# Designing a minibinder against ribosomal protein bL21

The target was the large ribosomal subunit protein bL21 from Chloroflexota, possibly just one domain of it, and the starting design was a 65-residue minibinder. All structures and binding effects described here came from computer modelling, not from experiment.

Target sequence: MKKDLYAIIETGGKQYKVSPGDKVEVDFLNVGNGKDVELEKVLFIADSGDQIIGKPVVEKAKVTATCLEESKGEKVIVFKYKNKVRYRRKKGHRQLFSKLEIRDIIKPDGKAMSKPKKAKATAGGNS

Starting design: EEYYNILPEELIFYAIAFMRMYIEEGDFSSYRSFFKKGLEMRVEGDYLYVRYKGKRYRLKIASSQ

Structure prediction before any mutation:
Amino acid sequence: MKKDLYAIIETGGKQYKVSPGDKVEVDFLNVGNGKDVELEKVLFIADSGDQIIGKPVVEKAKVTATCLEESKGEKVIVFKYKNKVRYRRKKGHRQLFSKLEIRDIIKPDGKAMSKPKKAKATAGGNS
Amino acid sequence: EEYYNILPEELIFYAIAFMRMYIEEGDFSSYRSFFKKGLEMRVEGDYLYVRYKGKRYRLKIASSQ
Repeated sequence: MKKDLYAIIETGGKQYKVSPGDKVEVDFLNVGNGKDVELEKVLFIADSGDQIIGKPVVEKAKVTATCLEESKGEKVIVFKYKNKVRYRRKKGHRQLFSKLEIRDIIKPDGKAMSKPKKAKATAGGNS
Repeated sequence: EEYYNILPEELIFYAIAFMRMYIEEGDFSSYRSFFKKGLEMRVEGDYLYVRYKGKRYRLKIASSQ
């Protein structure tokens, strides 16, 4: 069966297209490596030929994920001096980020939408 | 009267942006053109209507109550 399963979420003022199993970097969430995350700002859901758009969010929907890695909060050296010789040379080109692995998209009716992974899930019963 | 119910991926972010304008600015019951040429959208009832390149789409708007 064709599977059009994804959501558009918003975090940090940016939108991301996510599907179960995806790895996405988002703006820093400060949740900690290895922690579970719930992304509640869901703007749009596509599910097997059905699409739902939020107003502006899809209430009661959420996306669950695991935070794989976060920036260590690198020190941002920003010197803001008016009429001073010290100007801002150190530009923070990289925002802090959280790298997430998407698990489930949960629709407003409570159903969890996961892509079945083509992992060898029957080999020993691990998955 | 017939509508496609799957919005092409290229239009999804425009539809999201439109819903924000709709929520913040009110009345979009008539088709309005924004974002790119030939893309028109309106809201009526519980549906977002989209016209683009001769095709018509209707998407269900989630309850926001």

The binder's first helix lay across the target's strands, with Ile12, Phe13 and Ile16 covering a largely nonpolar patch formed by target Tyr6, Ile8, Leu43 and Phe44. On either side, binder Glu9 and Arg20 made salt bridges to target Lys17 and Glu10. The binder's third strand paired with a target strand, the backbones of Lys60 and Ala62 hydrogen-bonding to target Ile53. In an early binder loop, Asn5 and the backbone of Leu7 hydrogen-bonded to target Gly49 and Gln51, respectively.

Each variant was built on, and compared with, the baseline: the best design up to that point.

## 1. I12F + R20K + L48S

With I12F + R20K + L48S, computed binding went down sharply. In the baseline helix, Ile12 touched target Tyr6 and Phe44 and Arg20 paired with target Glu10, while second-strand Leu48 rested on target Ile53. The model could not place the variant reliably, so crowding, a weakened salt bridge and lost nonpolar contact all remained possible causes.

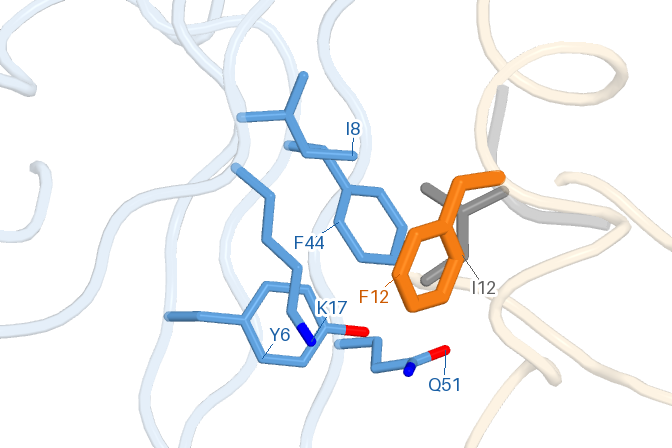
I12F near target Tyr6, Ile8 and Phe44, with the old side chain gray, the new one orange and target residues blue. Here and below, any dashes link polar atoms that lie close in one sampled model; the text goes by what most predictions agree on, which may be fewer bonds.

## 2. I12W + L59Y

I12W + L59Y made a far poorer predicted binder, with no dependable bound structure. Helix residue Ile12 and third-strand Leu59 had both leaned on target Phe44. Bulky aromatic rings may not have fitted around it.

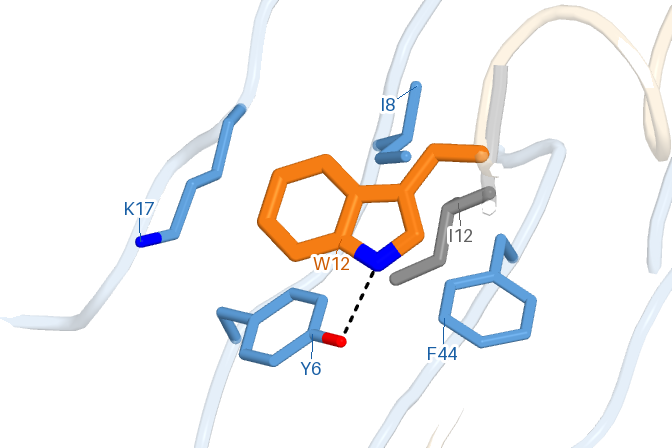
I12W beside target Tyr6, Ile8, Lys17 and Phe44.

## 3. I12M + A62R + S64K

Predicted affinity decreased with I12M + A62R + S64K. Met12 added target Ile8 to its neighbours, and Arg62 kept the strand pairing while reaching beyond target Val58 to Ile52 and Pro108. Tail residue 64 remained peripheral. The wider contacts did not explain the decline.

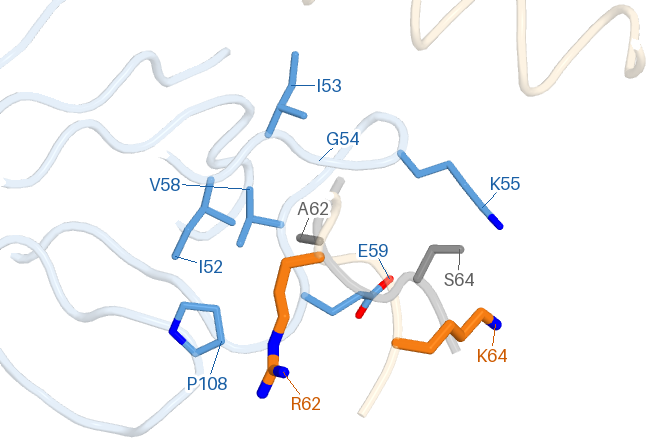
A62R and S64K near target Ile52, Val58, Glu59 and Pro108.

## 4. I61L + A62I

The third-strand changes I61L + A62I weakened predicted binding. Leu61 touched target Ile53 as well as Lys55, and Ile62 spread from target Val58 onto Ile52, Glu59 and Pro108. Again, touching more of the target did not make a better design.

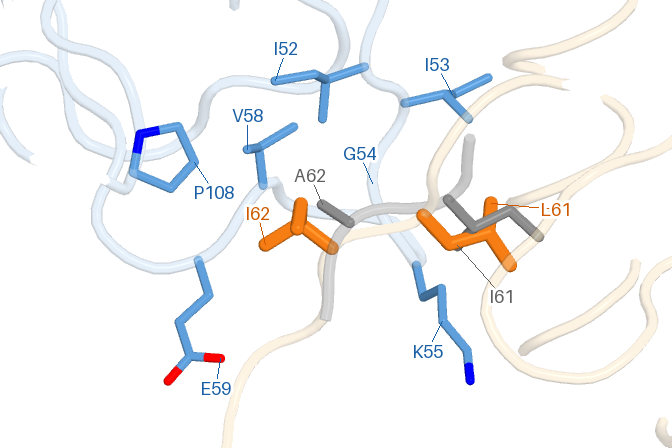
A62I and I61L with target Ile52, Ile53, Lys55 and Val58.

## 5. F13M + I23L

F13M + I23L, both in the helix, left computed binding about level. Met13 kept target Gln15 but lost Ile8, and Leu23 kept target Pro56 but lost Lys55. The lost contacts appeared dispensable here, and the baseline stayed.

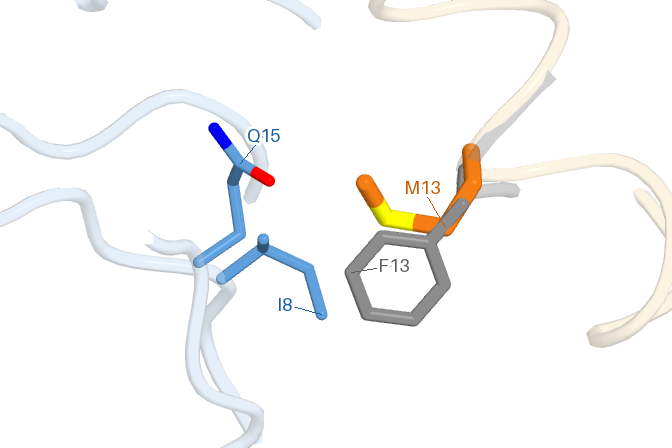
F13M beside target Ile8 and Gln15.

## 6. I6V + I12S + A62V

Predicted affinity was essentially unchanged by I6V + I12S + A62V, which was not kept. Loop residue Val6 lost target Gln51, while Val62 gained target Ile52 and Pro108. Ser12 still touched target Phe44 and hydrogen-bonded to Tyr6, suggesting that position 12 could accept a small polar side chain.

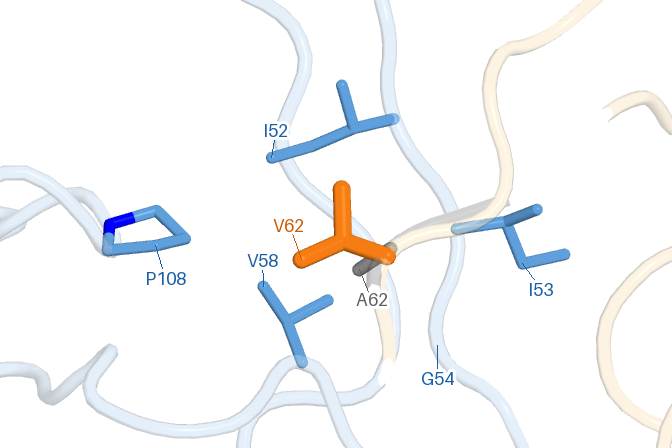
A62V near target Ile52, Val58 and Pro108.

## 7. I16L + R20I + L59F

The variant I16L + R20I + L59F was much less likely to bind, by the model, and its placement was uncertain. Ile16 had sat amid target Ile8, Leu43 and Phe44, where a different branching pattern might fit poorly. Ile20 could not replace arginine's salt bridge to target Glu10, and position 59 again carried a ring. Any of these could have contributed.

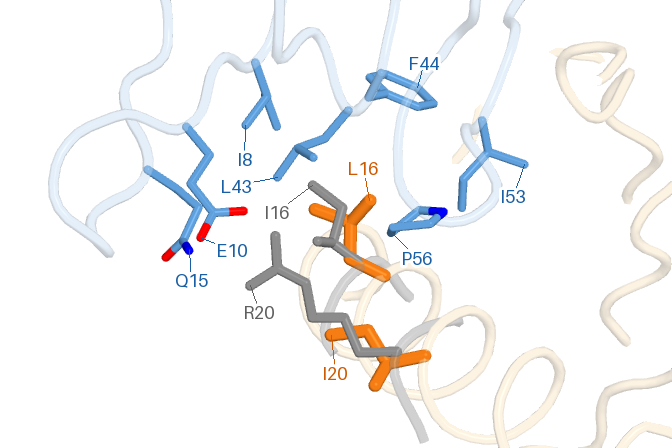
I16L and R20I with target Ile8, Glu10, Leu43, Phe44 and Pro56.

## 8. I23A + A62G

Computed binding went up with I23A + A62G, which became the baseline. Ala23 largely withdrew from target Lys55 and Pro56. Gly62 lost target Val58 but kept its backbone bond to Ile53, and binder Met19 gained target Gly54. Trimming may have let the partners settle differently, though neither change was tested alone.

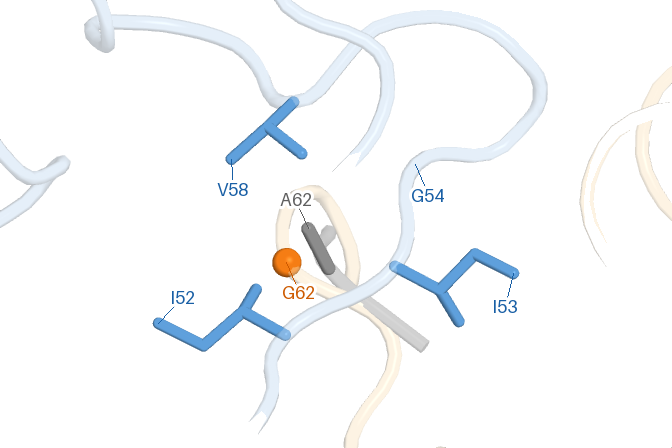
A62G beside target Ile52, Ile53, Gly54 and Val58.

## 9. I12V + L59I + S63P

I12V + L59I + S63P gave a better predicted binder and was carried forward. Val12 kept target Phe44 but released Tyr6, while Ile59 left target Phe44 and stayed on Gln51 and Ile53. Just past the third strand, Pro63 touched target Pro108, where serine had touched Glu59. Crowding around Phe44 may have eased, and isoleucine generally suits strands.

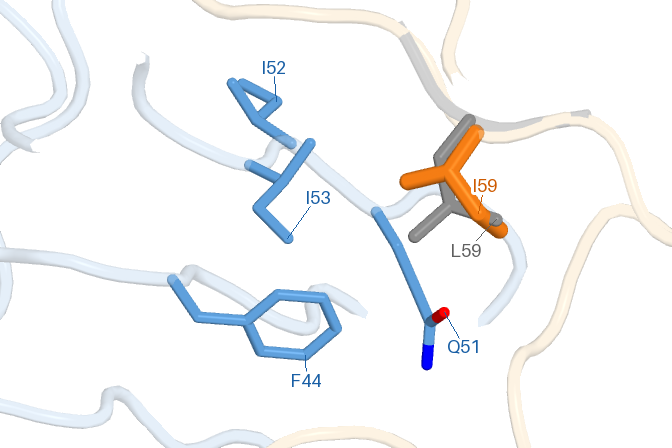
L59I among target Phe44, Gln51, Ile52 and Ile53.

## 10. I6V + M19A + Q65Y

Predicted binding was weaker with I6V + M19A + Q65Y. Val6 lost target Lys3 and Gly49, and helix residue Ala19 kept target Ile53 but no longer reached Gly54 or Lys55. Terminal residue 65 only grazed the target either way. Since I6V had been tolerated in variant 6, losing methionine's reach was a plausible cause.

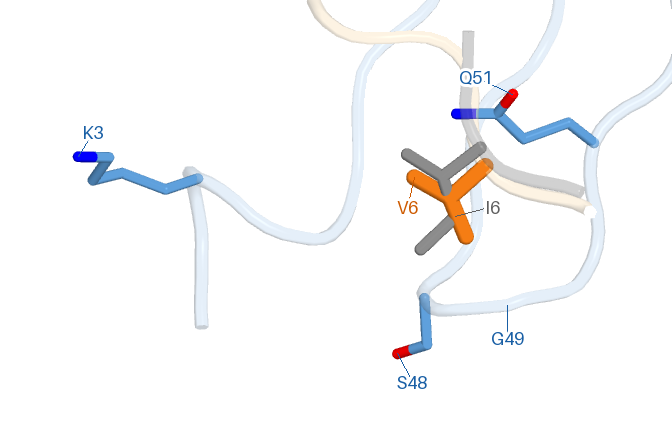
I6V near target Lys3, Gly49 and Gln51.

## 11. N5E + I61Y + Q65K

N5E + I61Y + Q65K lowered predicted affinity. Glu5 lost asparagine's hydrogen bond to the backbone of target Gly49, Tyr61 added target Ile53, and Lys65 had no lasting contact. Unlike an amide, a charged carboxylate cannot donate a hydrogen bond, which may have mattered in this loop.

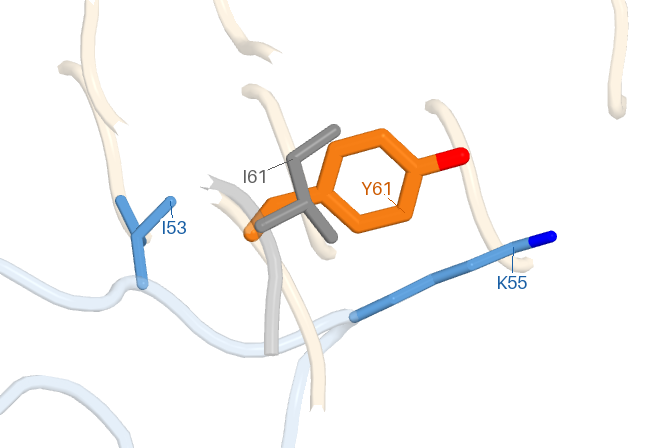
I61Y beside target Ile53 and Lys55.

## 12. L7M + A15T + I61M

With L7M + A15T + I61M, predicted binding held roughly steady, and the baseline was retained. Met7 kept the backbone bond to target Gln51 and reached Phe44, while Met61 added target Ile53. Helix position 15 still only brushed that residue. Flexible methionines seemed to fit without offering a net gain.

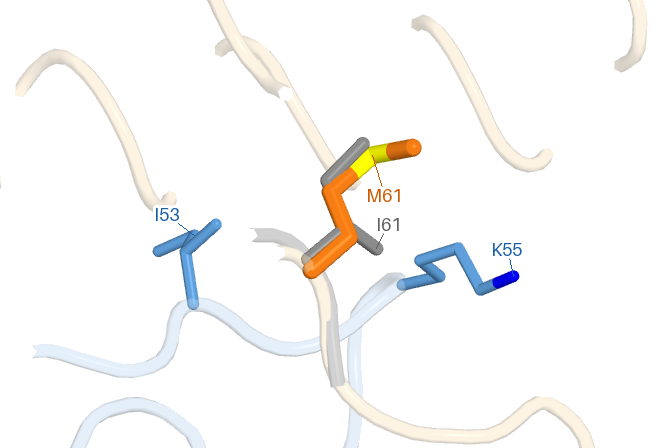
I61M with target Ile53 and Lys55.

## 13. I6E + V12I + I61L

Computed binding fell steeply with I6E + V12I + I61L, and no trustworthy complex emerged. Glu6 put a charge where isoleucine had rested on target Lys3, Gly49 and Gln51. The other changes enlarged the side chain facing target Phe44 and reshaped the one on target Lys55. Their effects could not be separated.

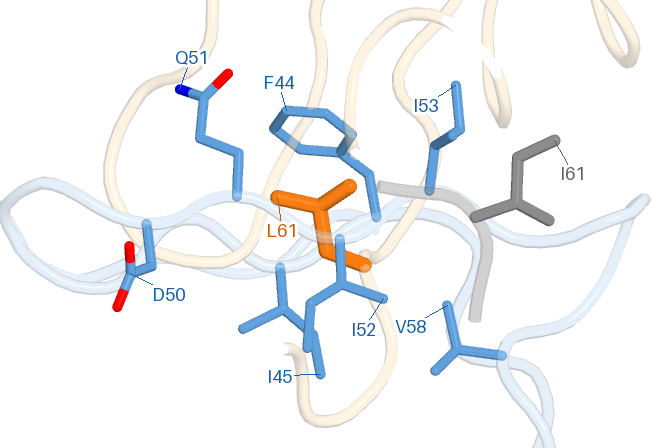
I61L laid onto the earlier design's pose, near target Gln51, Ile52 and Ile53.

## 14. N5D + V12I + I59L

N5D + V12I + I59L was less likely to bind, by the model. Asp5, like glutamate before it, lost the hydrogen bond to target Gly49. Ile12 regained target Tyr6, while Leu59 lost target Gln51. The result fitted a preference for Val12 and Ile59, although the lost bond could also account for it.

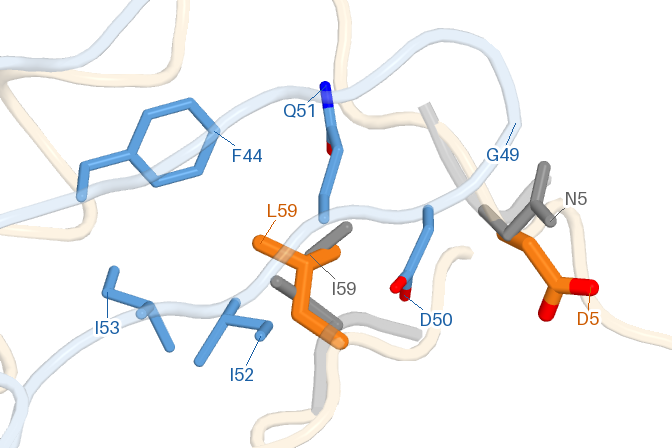
I59L and N5D with target Phe44, Gly49, Gln51 and Ile53.

## 15. L7S + L48F + K60L

Predicted affinity decreased greatly with L7S + L48F + K60L, and the binding arrangement became uncertain. Leu7 and Lys60 had bonded to target Gln51 and Ile53 through their backbones, and Leu48 had touched that same Ile53. Side-chain changes can disturb backbone bonds indirectly, perhaps by altering the binder's own shape.

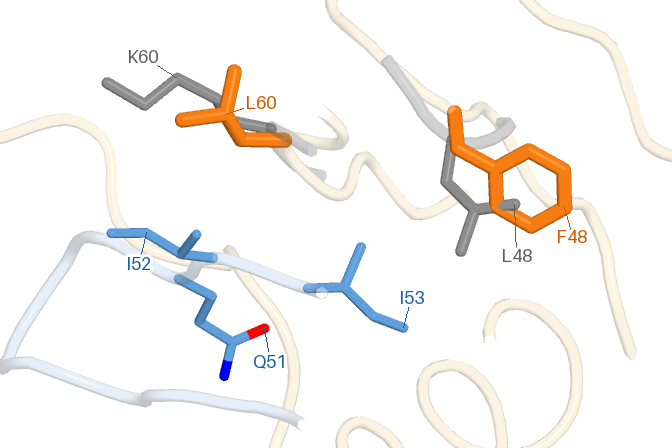
K60L and L48F laid onto the earlier design's pose, beside target Gln51, Ile52 and Ile53.

## 16. K53R + K60R + G62F

Predicted binding was stronger with K53R + K60R + G62F, which became the baseline. Binder loop residue 53 stayed clear of the target. Arg60 added a salt bridge to target Asp50 and lay against Ile52, while Phe62 covered target Ile52, Val58, Glu59 and Pro108. Both kept their backbone bonds to target Ile53.

Charge pairing and a ring on a mostly nonpolar surface could each have helped. Size alone could not explain position 62, since glycine had also featured in a gain, and arginine and isoleucine in losses.

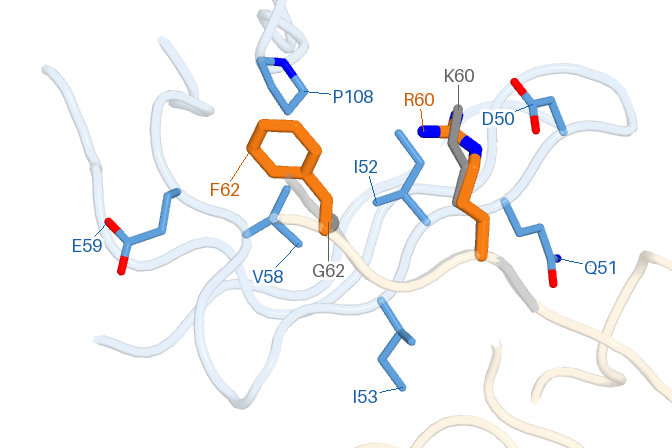
G62F and K60R with target Asp50, Ile52, Val58, Glu59 and Pro108.

## 17. L7F + R60K + I61L

L7F + R60K + I61L produced a much poorer predicted binder. Phe7 and Leu61 preserved their predecessors' contacts, but Lys60 lost target Asp50 and Ile52. Elsewhere, binder Phe13 left target Gln15 and binder Leu48 left target Ile53. Positive charge alone apparently did not reproduce arginine's interactions, though the other changes may have shared the blame.

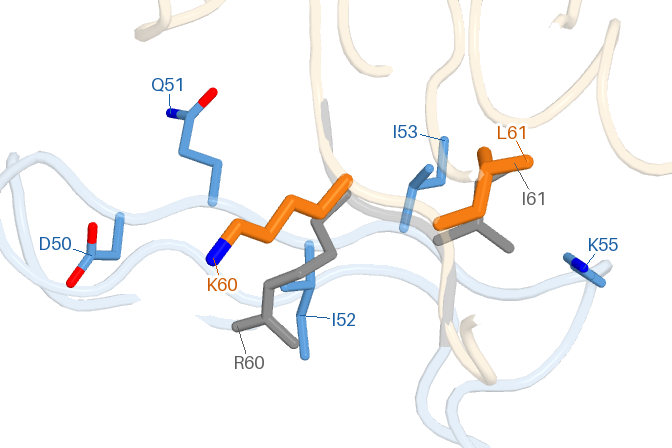
R60K and I61L near target Asp50, Ile52, Ile53 and Lys55.

## 18. E9L + V12E + R60Y

Computed binding dropped a long way with E9L + V12E + R60Y. Leu9 gave up the salt bridge to target Lys17. Glu12 took it over and hydrogen-bonded to target Tyr6, but placed a charge against Ile8 and Phe44, which was probably costly. Tyr60 touched target Ile52 and Met113 but lost the Asp50 salt bridge.

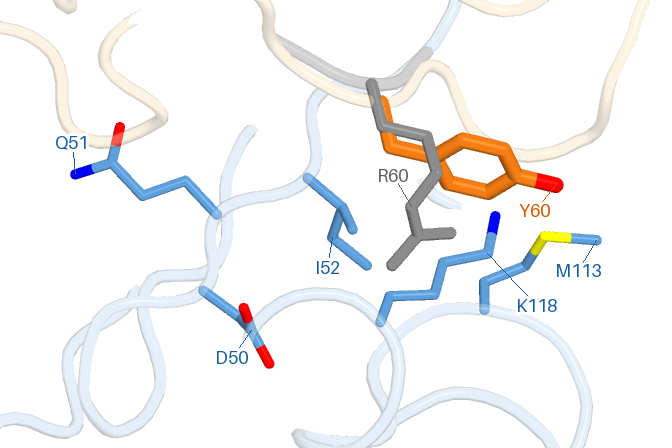
R60Y near target Asp50, Ile52 and Met113.

## 19. L7I + A15Q

With L7I + A15Q, predicted binding was far weaker. Ile7 kept its backbone bond to target Gln51, and Gln15 now pressed on target Ile53. Meanwhile, binder Asn5 lost its bond to target Gly49, and binder Arg60 left target Ile52. Branching near the loop backbone, or a long polar side chain against isoleucine, may have shifted the fit.

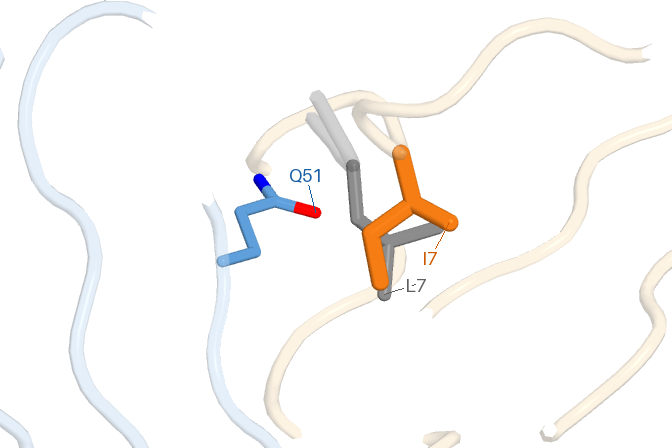
L7I beside target Gln51.

## What this target wants from a binder

The best design was variant 16, a far better predicted binder than the start, with a confidently modelled interface. Its net changes were I12V + I23A + K53R + L59I + K60R + A62F + S63P.

Final design: EEYYNILPEELVFYAIAFMRMYAEEGDFSSYRSFFKKGLEMRVEGDYLYVRYRGKRYRIRIFPSQ

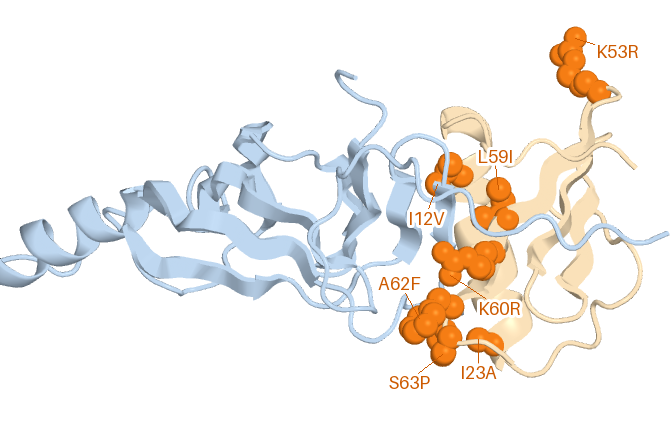
The final complex, with the target pale blue, the binder pale orange and side chains that differ from the start as orange spheres.

Every variant combined changes, so single-position preferences remained inferences. On the binder's helix, the predictions favored a small residue such as valine at 12 and Ile16 against the patch around target Phe44, with Met19 reaching target Ile53 and Lys55. Glu9 and Arg20 supplied charges complementary to target Lys17 and Glu10, while position 23 needed little bulk.

Along the third strand, the predictions favored backbone pairing with target Ile53, flanked by nonpolar Leu48 and Ile59. Arg60 suited target Asp50, and Phe62 suited the surface around target Ile52 and Val58. In the early loop, they favored Asn5 as a hydrogen-bond donor and leucine or methionine at 7.

The predictions argued against rings at binder positions 12 and 59, acidic residues at 5, 6 and 12, glutamine at 15, leucine at 61, and giving up the salt bridges. Extra contacts alone were an unreliable guide to predicted binding.